Mutations in a minibinder against a plasmid maintenance system killer protein

The target is a plasmid maintenance system killer protein from Pasteurellaceae, or possibly one domain of it. Its site combines a helical stretch rich in arginine and glutamine with a neighbouring hydrophobic patch of phenylalanine, leucine and proline.

Target sequence: MIMHFACPDTKRFFNGERFVRFISCERLAIRKLQQLNAATSLEFLTKLPNNKLETTLYNHVSYYNLKINEQWSLLFLWDHNSPTDVKLVDMKEV

Starting minibinder, 75 residues: SRRRKERLLREARRLYREIARKYYEEIRKSPDASIFEFIGREVYHSPEATEAEIEFYIEELKKILKRAKELRAAQ

Here is the predicted structure of the unmutated complex.
């Protein structure tokens, strides 16, 4: 279960609020957020077909990076058995 | 192909229903609860799911079923 969102927009988006800037990735982003919310291990995320799980340096911290498409990724940290500090990020701006 | 994907979905849904009907109490109390719920959403409500993803879900459902049977047998 996602224990913490890094920004309020990602939390509201996950809970069903529509955002104009997220429309192009909305369907796939929600699928990936549901994967994160279901995961109890990083292994589950890496075993899922078509997932690319990498690490990315963001604000001097090494985040896990679950790619959504060429522009968007989910960045997150991992604590115990849960994703934390989850944010939907436009990678063109990173 | 579309015919193969439909066949895989039918298999995944059959496994899902068997687990839900027979082992609901075991699953809801286990670490598998979140993954089981996610797979249900995927196989019934995600037309974007690929054949490879559905094959993965079938394998996960088989493991979940096995663990559910083991939990019941241990009671």

All structures and outcomes described here come from computation, and none has been measured experimentally.

At the start, the binder's second helix rests Phe38 against target Gln34, Gln35, Ala38 and Phe44, while its third helix brings Phe56 and Tyr57 to the patch around target Leu48. Binder Glu42 and Glu53 form salt bridges with target Arg31, and binder Glu48 pairs with target Arg27. Each variant is made from, and compared with, the best design so far, called the parent. Mutations always refer to the binder.

The first variant, p.Glu53His, ranks worse than the parent. In the third helix, histidine keeps the contact with target Pro49 and adds a hydrogen bond to its backbone, but the salt bridge to target Arg31 disappears. Binder Arg41 also loses its hydrogen bond to target Gln34. A mostly neutral ring is probably a poor substitute for a carboxylate beside arginine.

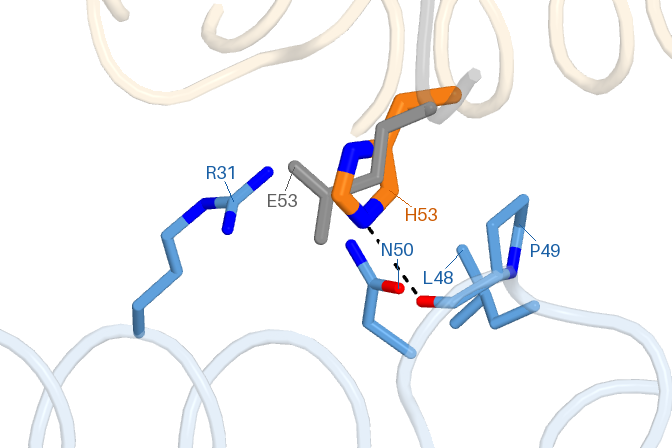
The mutation p.Glu53His is shown with the old side chain gray, the new one orange, and target Arg31, Leu48, Pro49 and Asn50 blue. Throughout, dashed lines are the polar contacts of just the one model drawn; the text goes by what most predictions agree on, which may be fewer bonds.

With p.Ala52Trp + p.Phe56Gly, the design ranks far worse. In the parent, Ala52 touches target Pro49, and Phe56 spreads over target Phe44, Lys47, Leu48 and Pro49. The variant cannot be placed reliably on the target. Losing the ring, loosening the third helix with glycine and crowding it with tryptophan are all plausible causes.

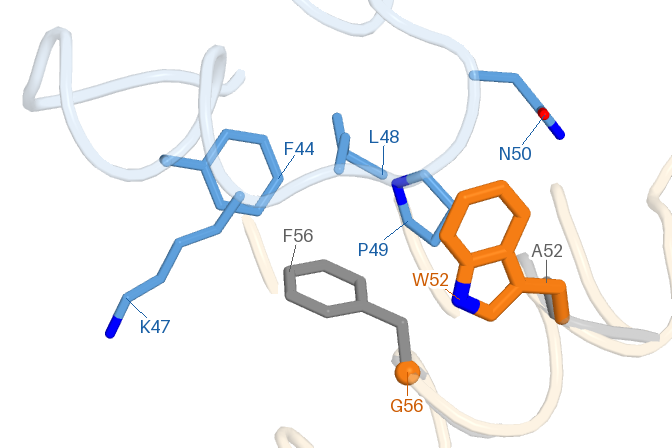
Laid onto the parent's pose, p.Ala52Trp + p.Phe56Gly appears beside target Phe44, Lys47, Leu48 and Pro49.

Next, p.Tyr57Asn ranks far worse. The tyrosine in the third helix lies against target Leu48, and with asparagine no dependable binding arrangement is predicted. A short polar amide presumably cannot cover a leucine as an aromatic ring does.

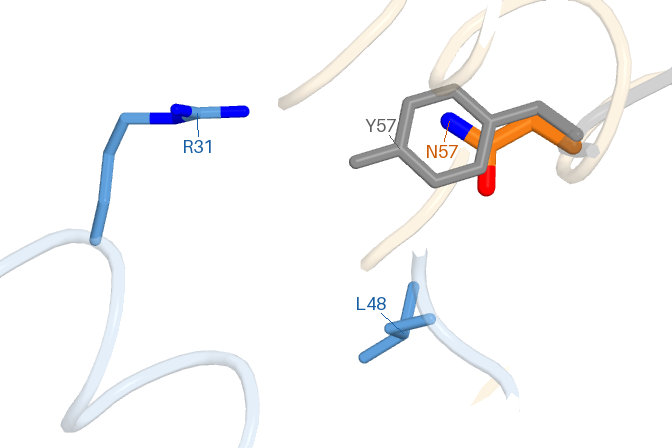
The mutation p.Tyr57Asn is drawn with target Arg31 and Leu48.

The variant p.Glu48Asp ranks better and becomes the parent. This loop residue keeps its salt bridge to target Arg27 but no longer packs against it. Aspartate carries the same charge on a shorter chain and may cost less to hold still, though the contacts alone do not explain the gain.

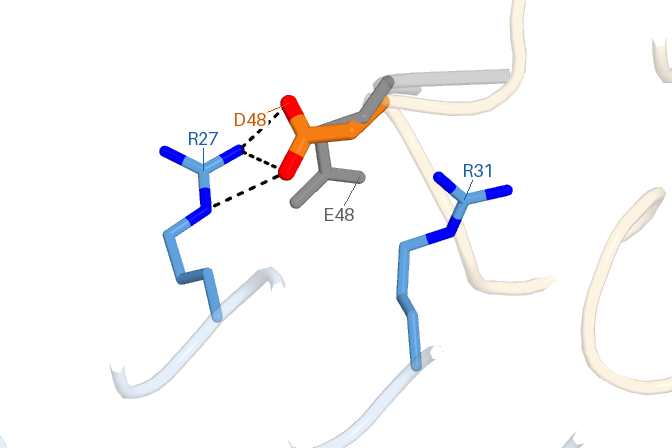
Target Arg27 and Arg31 accompany this view of p.Glu48Asp.

Introducing p.Phe38Ala gives a variant that ranks far worse. The ring that spans target Gln34, Gln35, Ala38 and Phe44 shrinks to a methyl group, and the binder's position becomes uncertain. In this parent's arrangement, the ring appears to anchor the second helix.

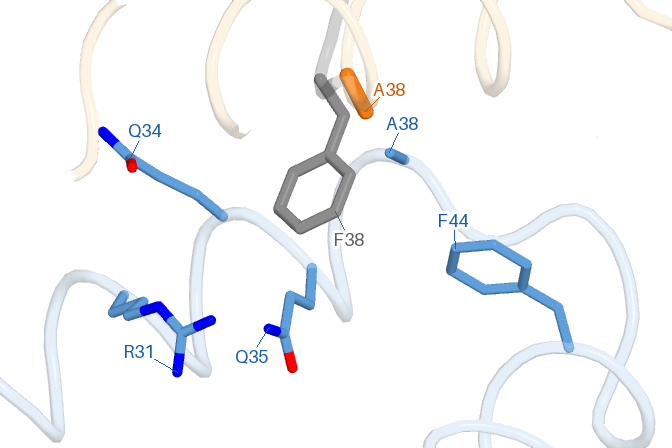
The mutation p.Phe38Ala is seen among target Arg31, Gln34, Gln35, Ala38 and Phe44.

The pair p.Ser34Tyr + p.Arg41Leu ranks worse. Binder Ser34 loses its hydrogen bond to the backbone of target Ala38, with tyrosine instead leaning on target Met1 and Ala38. Leucine only grazes target Gln34, to which the arginine was hydrogen bonded. The added packing seems not to repay two lost polar links from the second helix, although neither mutation is tested alone.

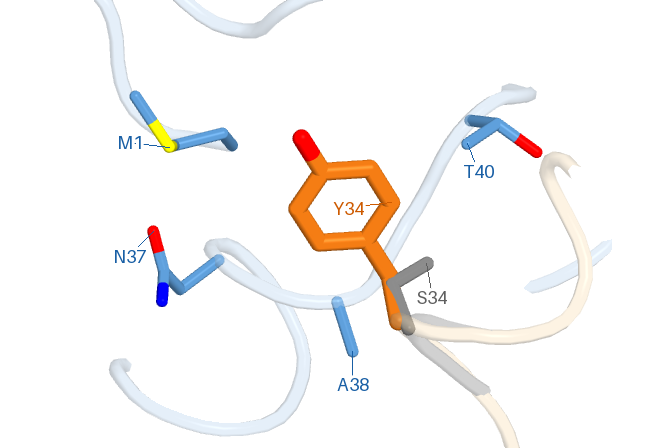
The mutation p.Ser34Tyr is shown near target Met1, Asn37, Ala38 and Thr40.

For p.Glu42Asp, the rank is worse. The salt bridge from the second helix to target Arg31 survives, but binder Phe38 loses contact with target Phe44. Perhaps the shorter acid reaches its partner only by moving the helix a little. The same substitution that helps in the loop therefore hurts here.

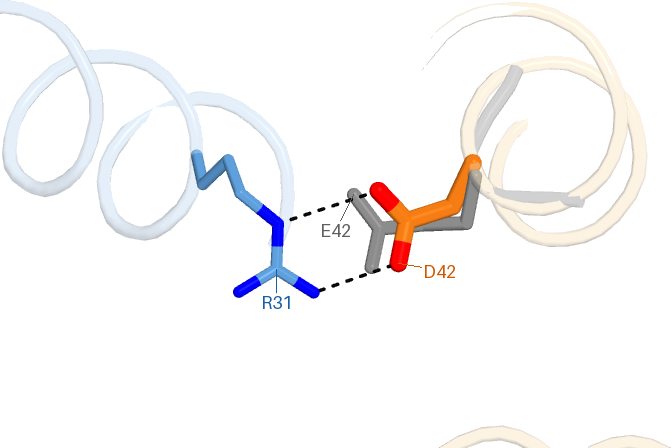
The mutation p.Glu42Asp is drawn beside target Arg31.

Together, p.Phe38Val + p.Glu42Ile + p.Phe56Val rank far worse, and no trustworthy complex emerges. Both rings that meet target Phe44 are removed, along with an acid that pairs with target Arg31. The replacements are hydrophobic but short in reach, and their branching near the backbone suits helices less well. Any of these changes could contribute.

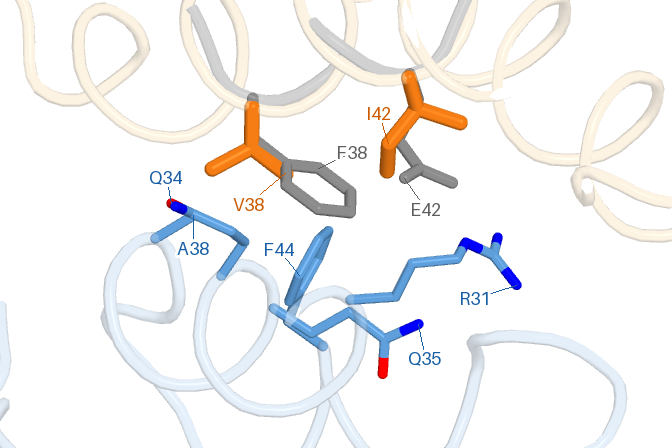
Overlaid on the parent's pose, p.Phe38Val + p.Glu42Ile is shown with target Arg31, Gln34, Gln35, Ala38 and Phe44.

With p.Phe38Tyr + p.Asp48Met, the design ranks better, and both mutations pass into the new parent. Tyrosine keeps the phenylalanine's packing and adds a hydrogen bond to target Gln35. Methionine gives up the salt bridge to target Arg27 and lies along target Arg27, Leu28 and Arg31, while binder Ser46 loses a hydrogen bond to target Arg31. Arginine has a hydrocarbon stem as well as a charged tip, so it can accept a nonpolar neighbour. Either mutation, or both, may supply the gain.

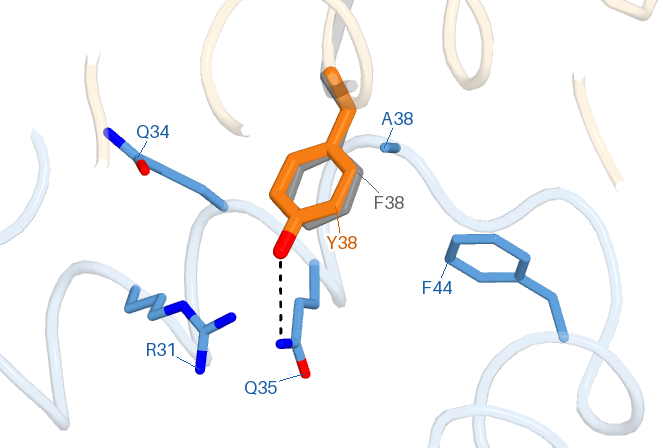
The mutation p.Phe38Tyr appears with target Arg31, Gln34, Gln35, Ala38 and Phe44.

The variant p.Ile35Asp + p.Tyr38Asn ranks far worse. Both original side chains reach from the second helix to target Phe44, and the tyrosine also bonds to target Gln35. After the change, the prediction settles on no reliable placement. A charge and a small amide are probably ill suited to covering an aromatic surface, since both are costly to remove from water.

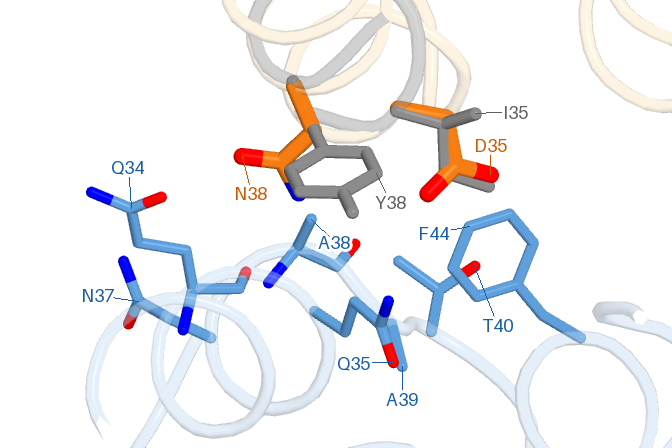
Set on the parent's pose, p.Ile35Asp + p.Tyr38Asn is drawn with target residues including Gln34, Gln35, Ala38 and Phe44.

The combination p.Tyr24Gly + p.Tyr38Ala + p.Met48Asp ranks better and becomes the parent. The binder shifts on the target. Its new Ala38 sits against target Thr40 and Phe44, without the tyrosine's hydrogen bond to target Gln35. Binder Asp48 leaves the methionine's partners for target Gln34, which it packs against and holds by hydrogen bonds, including one involving backbone. Binder Ser34 moves from target Ala38 to hydrogen bond with target Thr40, binder Glu37 also meets that threonine, and binder Ile35 loses its packing on target Phe44.

Alanine at binder position 38 was very damaging earlier, also alongside Asp48. The only sequence difference from that variant is Gly24, in the first helix, where neither tyrosine nor glycine steadily touches the target. Its effect is therefore likely indirect, perhaps altering how the helices pack and allowing an arrangement in which alanine fits.

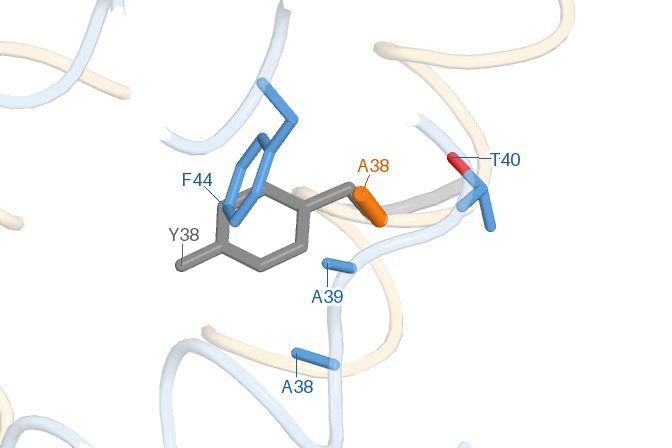
With the old binder laid onto the new pose, p.Tyr38Ala is shown beside target Ala38, Ala39, Thr40 and Phe44.

Next, p.Glu6Arg + p.Ser30Thr + p.Phe36Leu ranks far worse. These positions lie in the first helix, a loop and the second helix, and none has a lasting contact with the target in the parent. Even so, the variant has no convincing docked position. The contacts offer no explanation, though a disturbance of the binder's own fold is possible.

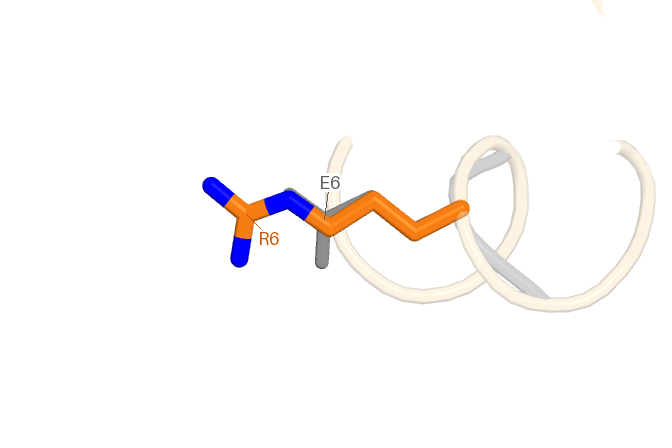
The mutation p.Glu6Arg is laid onto the parent's pose, with no target residue near enough to draw.

Making p.Arg41Lys + p.Glu42Phe leaves the design ranked far worse, with its placement unresolved. In the parent, both residues touch target Ala38, with Arg41 bonding to its backbone and Glu42 pairing with target Arg31. Lysine keeps the charge but lacks arginine's broad hydrogen-bonding group, and phenylalanine cannot form a salt bridge. Either loss may matter.

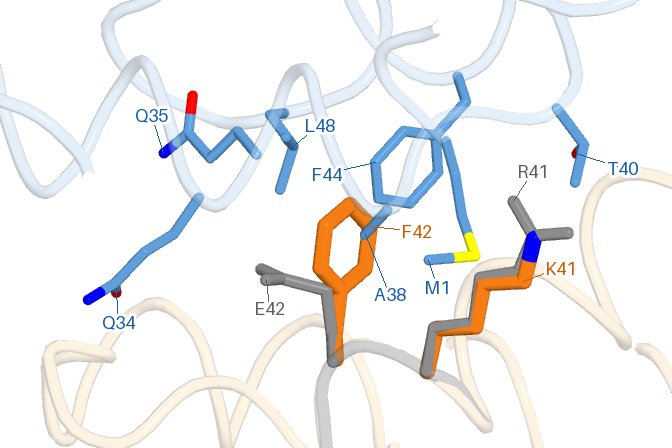
On the parent's pose, p.Arg41Lys + p.Glu42Phe is seen with target residues including Gln34, Gln35, Ala38 and Phe44.

The variant p.Ser46Leu + p.Asp48Leu + p.Glu53Trp ranks far worse. Binder Ser46 only brushes target Arg31 and Gln34, but Asp48 bonds to that glutamine, and Glu53 now engages target Arg31, Gln35 and Pro49. With hydrophobic residues at all three positions, no clear binding mode remains. The loss of the acids' polar links is a reasonable suspect, as is the bulk of tryptophan.

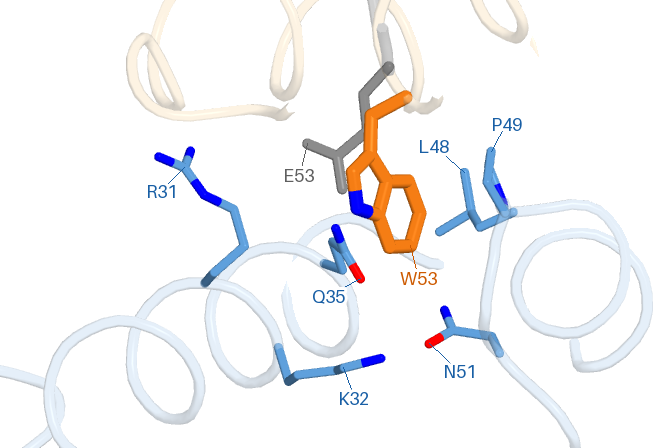
The mutation p.Glu53Trp is drawn among target residues including Arg31, Gln35, Leu48 and Pro49.

On its own, p.Phe36Leu ranks far worse. Binder Phe36 makes no persistent target contact, yet replacing it leaves the complex poorly defined. The ring may support the packing that holds the second helix in place. This mutation could thus account for the earlier result with p.Glu6Arg + p.Ser30Thr + p.Phe36Leu, though that does not show the other two to be harmless.

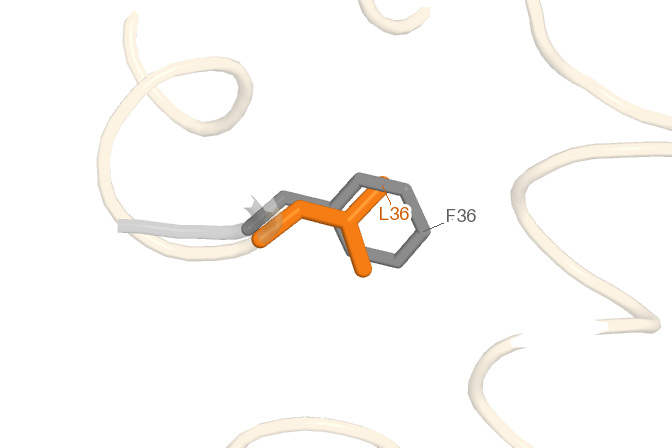
The mutation p.Phe36Leu is superimposed on the parent's pose, with no target residue close enough to appear.

With p.Ser46Asn + p.Phe56Met, the rank is far worse. The loop serine has only glancing contacts, whereas Phe56 covers target Lys47, Leu48 and Pro49. The variant cannot be positioned with confidence. Flexible methionine may replace a flat ring poorly, but an effect of asparagine on the loop cannot be excluded.

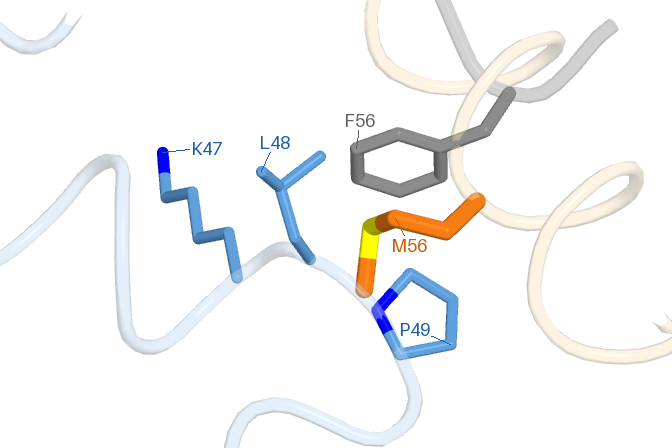
Target Lys47, Leu48 and Pro49 are shown with p.Phe56Met.

The pair p.Ser30Thr + p.Ile35Val ranks far worse. Loop position 30 has no stable target contact before or after. Binder Ile35 lightly touches target Thr40, Phe44 and Lys47, while valine reaches only the threonine. Such small contact changes hardly explain so large a drop, and altered loop shape or internal packing may be involved.

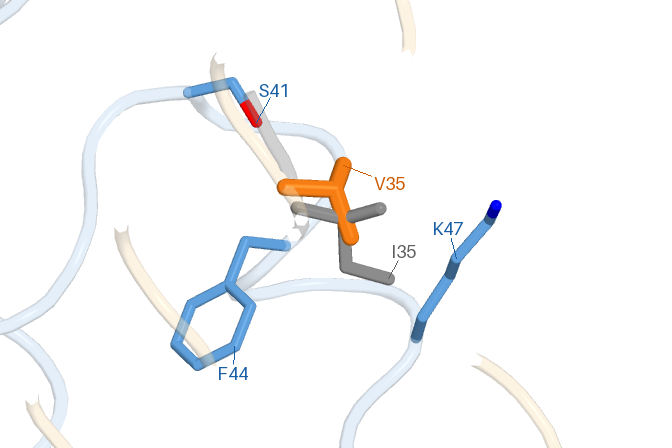
The mutation p.Ile35Val appears near target Ser41, Phe44 and Lys47.

The variant p.Ser34Gly + p.Ile35Gln + p.Glu53Gln ranks far worse and yields no credible pose. Glycine removes the serine hydroxyl available to target Thr40, glutamine at position 35 puts a polar group near target Phe44, and glutamine at position 53 removes a charge facing target Arg31. Their separate contributions are unknown.

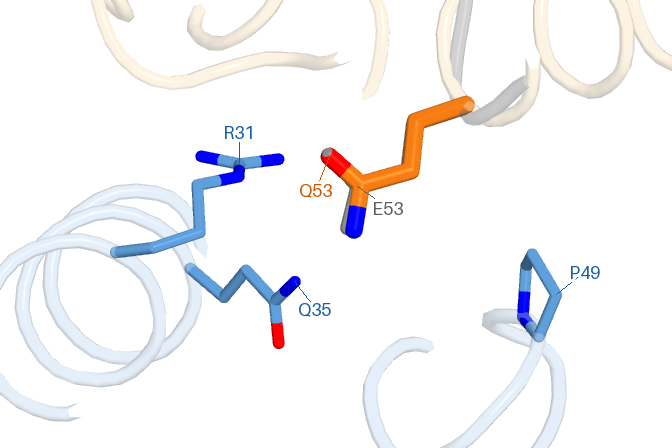
Placed on the parent's pose, p.Glu53Gln is shown with target Arg31, Gln35 and Pro49.

The best design overall is the one produced by p.Tyr24Gly + p.Tyr38Ala + p.Met48Asp. Relative to the start it carries p.Tyr24Gly + p.Phe38Ala + p.Glu48Asp and ranks far better, and its interface is predicted with confidence.

Final sequence: SRRRKERLLREARRLYREIARKYGEEIRKSPDASIFEAIGREVYHSPDATEAEIEFYIEELKKILKRAKELRAAQ

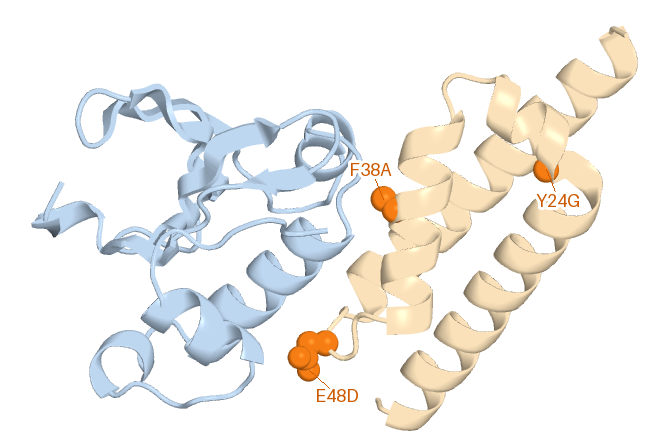
The whole final complex is shown with the target pale blue, the binder pale orange and the side chains that differ from the start as orange spheres.

Against this target, the predictions favor aromatic residues at binder positions 56 and 57 to cover target Phe44, Lys47, Leu48 and Pro49, and glutamates at binder positions 42 and 53 to pair with target Arg31. Around these, they favor hydrogen bonds from binder Ser34 to target Thr40, from binder Arg41 to the backbone of target Ala38, and from binder Asp48 to target Gln34. Several of these preferences rest on mutations tried only in combination.

Binder positions 38 and 48 depend on the pose: tyrosine with methionine suits the original arrangement, while alanine with aspartate, accompanied by Gly24, suits the shifted one. The predictions disfavor neutralizing the acids facing target Arg31, shortening binder Glu42, and putting small or polar residues over the hydrophobic patch. They also favor keeping binder Phe36, and probably Ile35, even though these make little or no contact with the target in the final pose.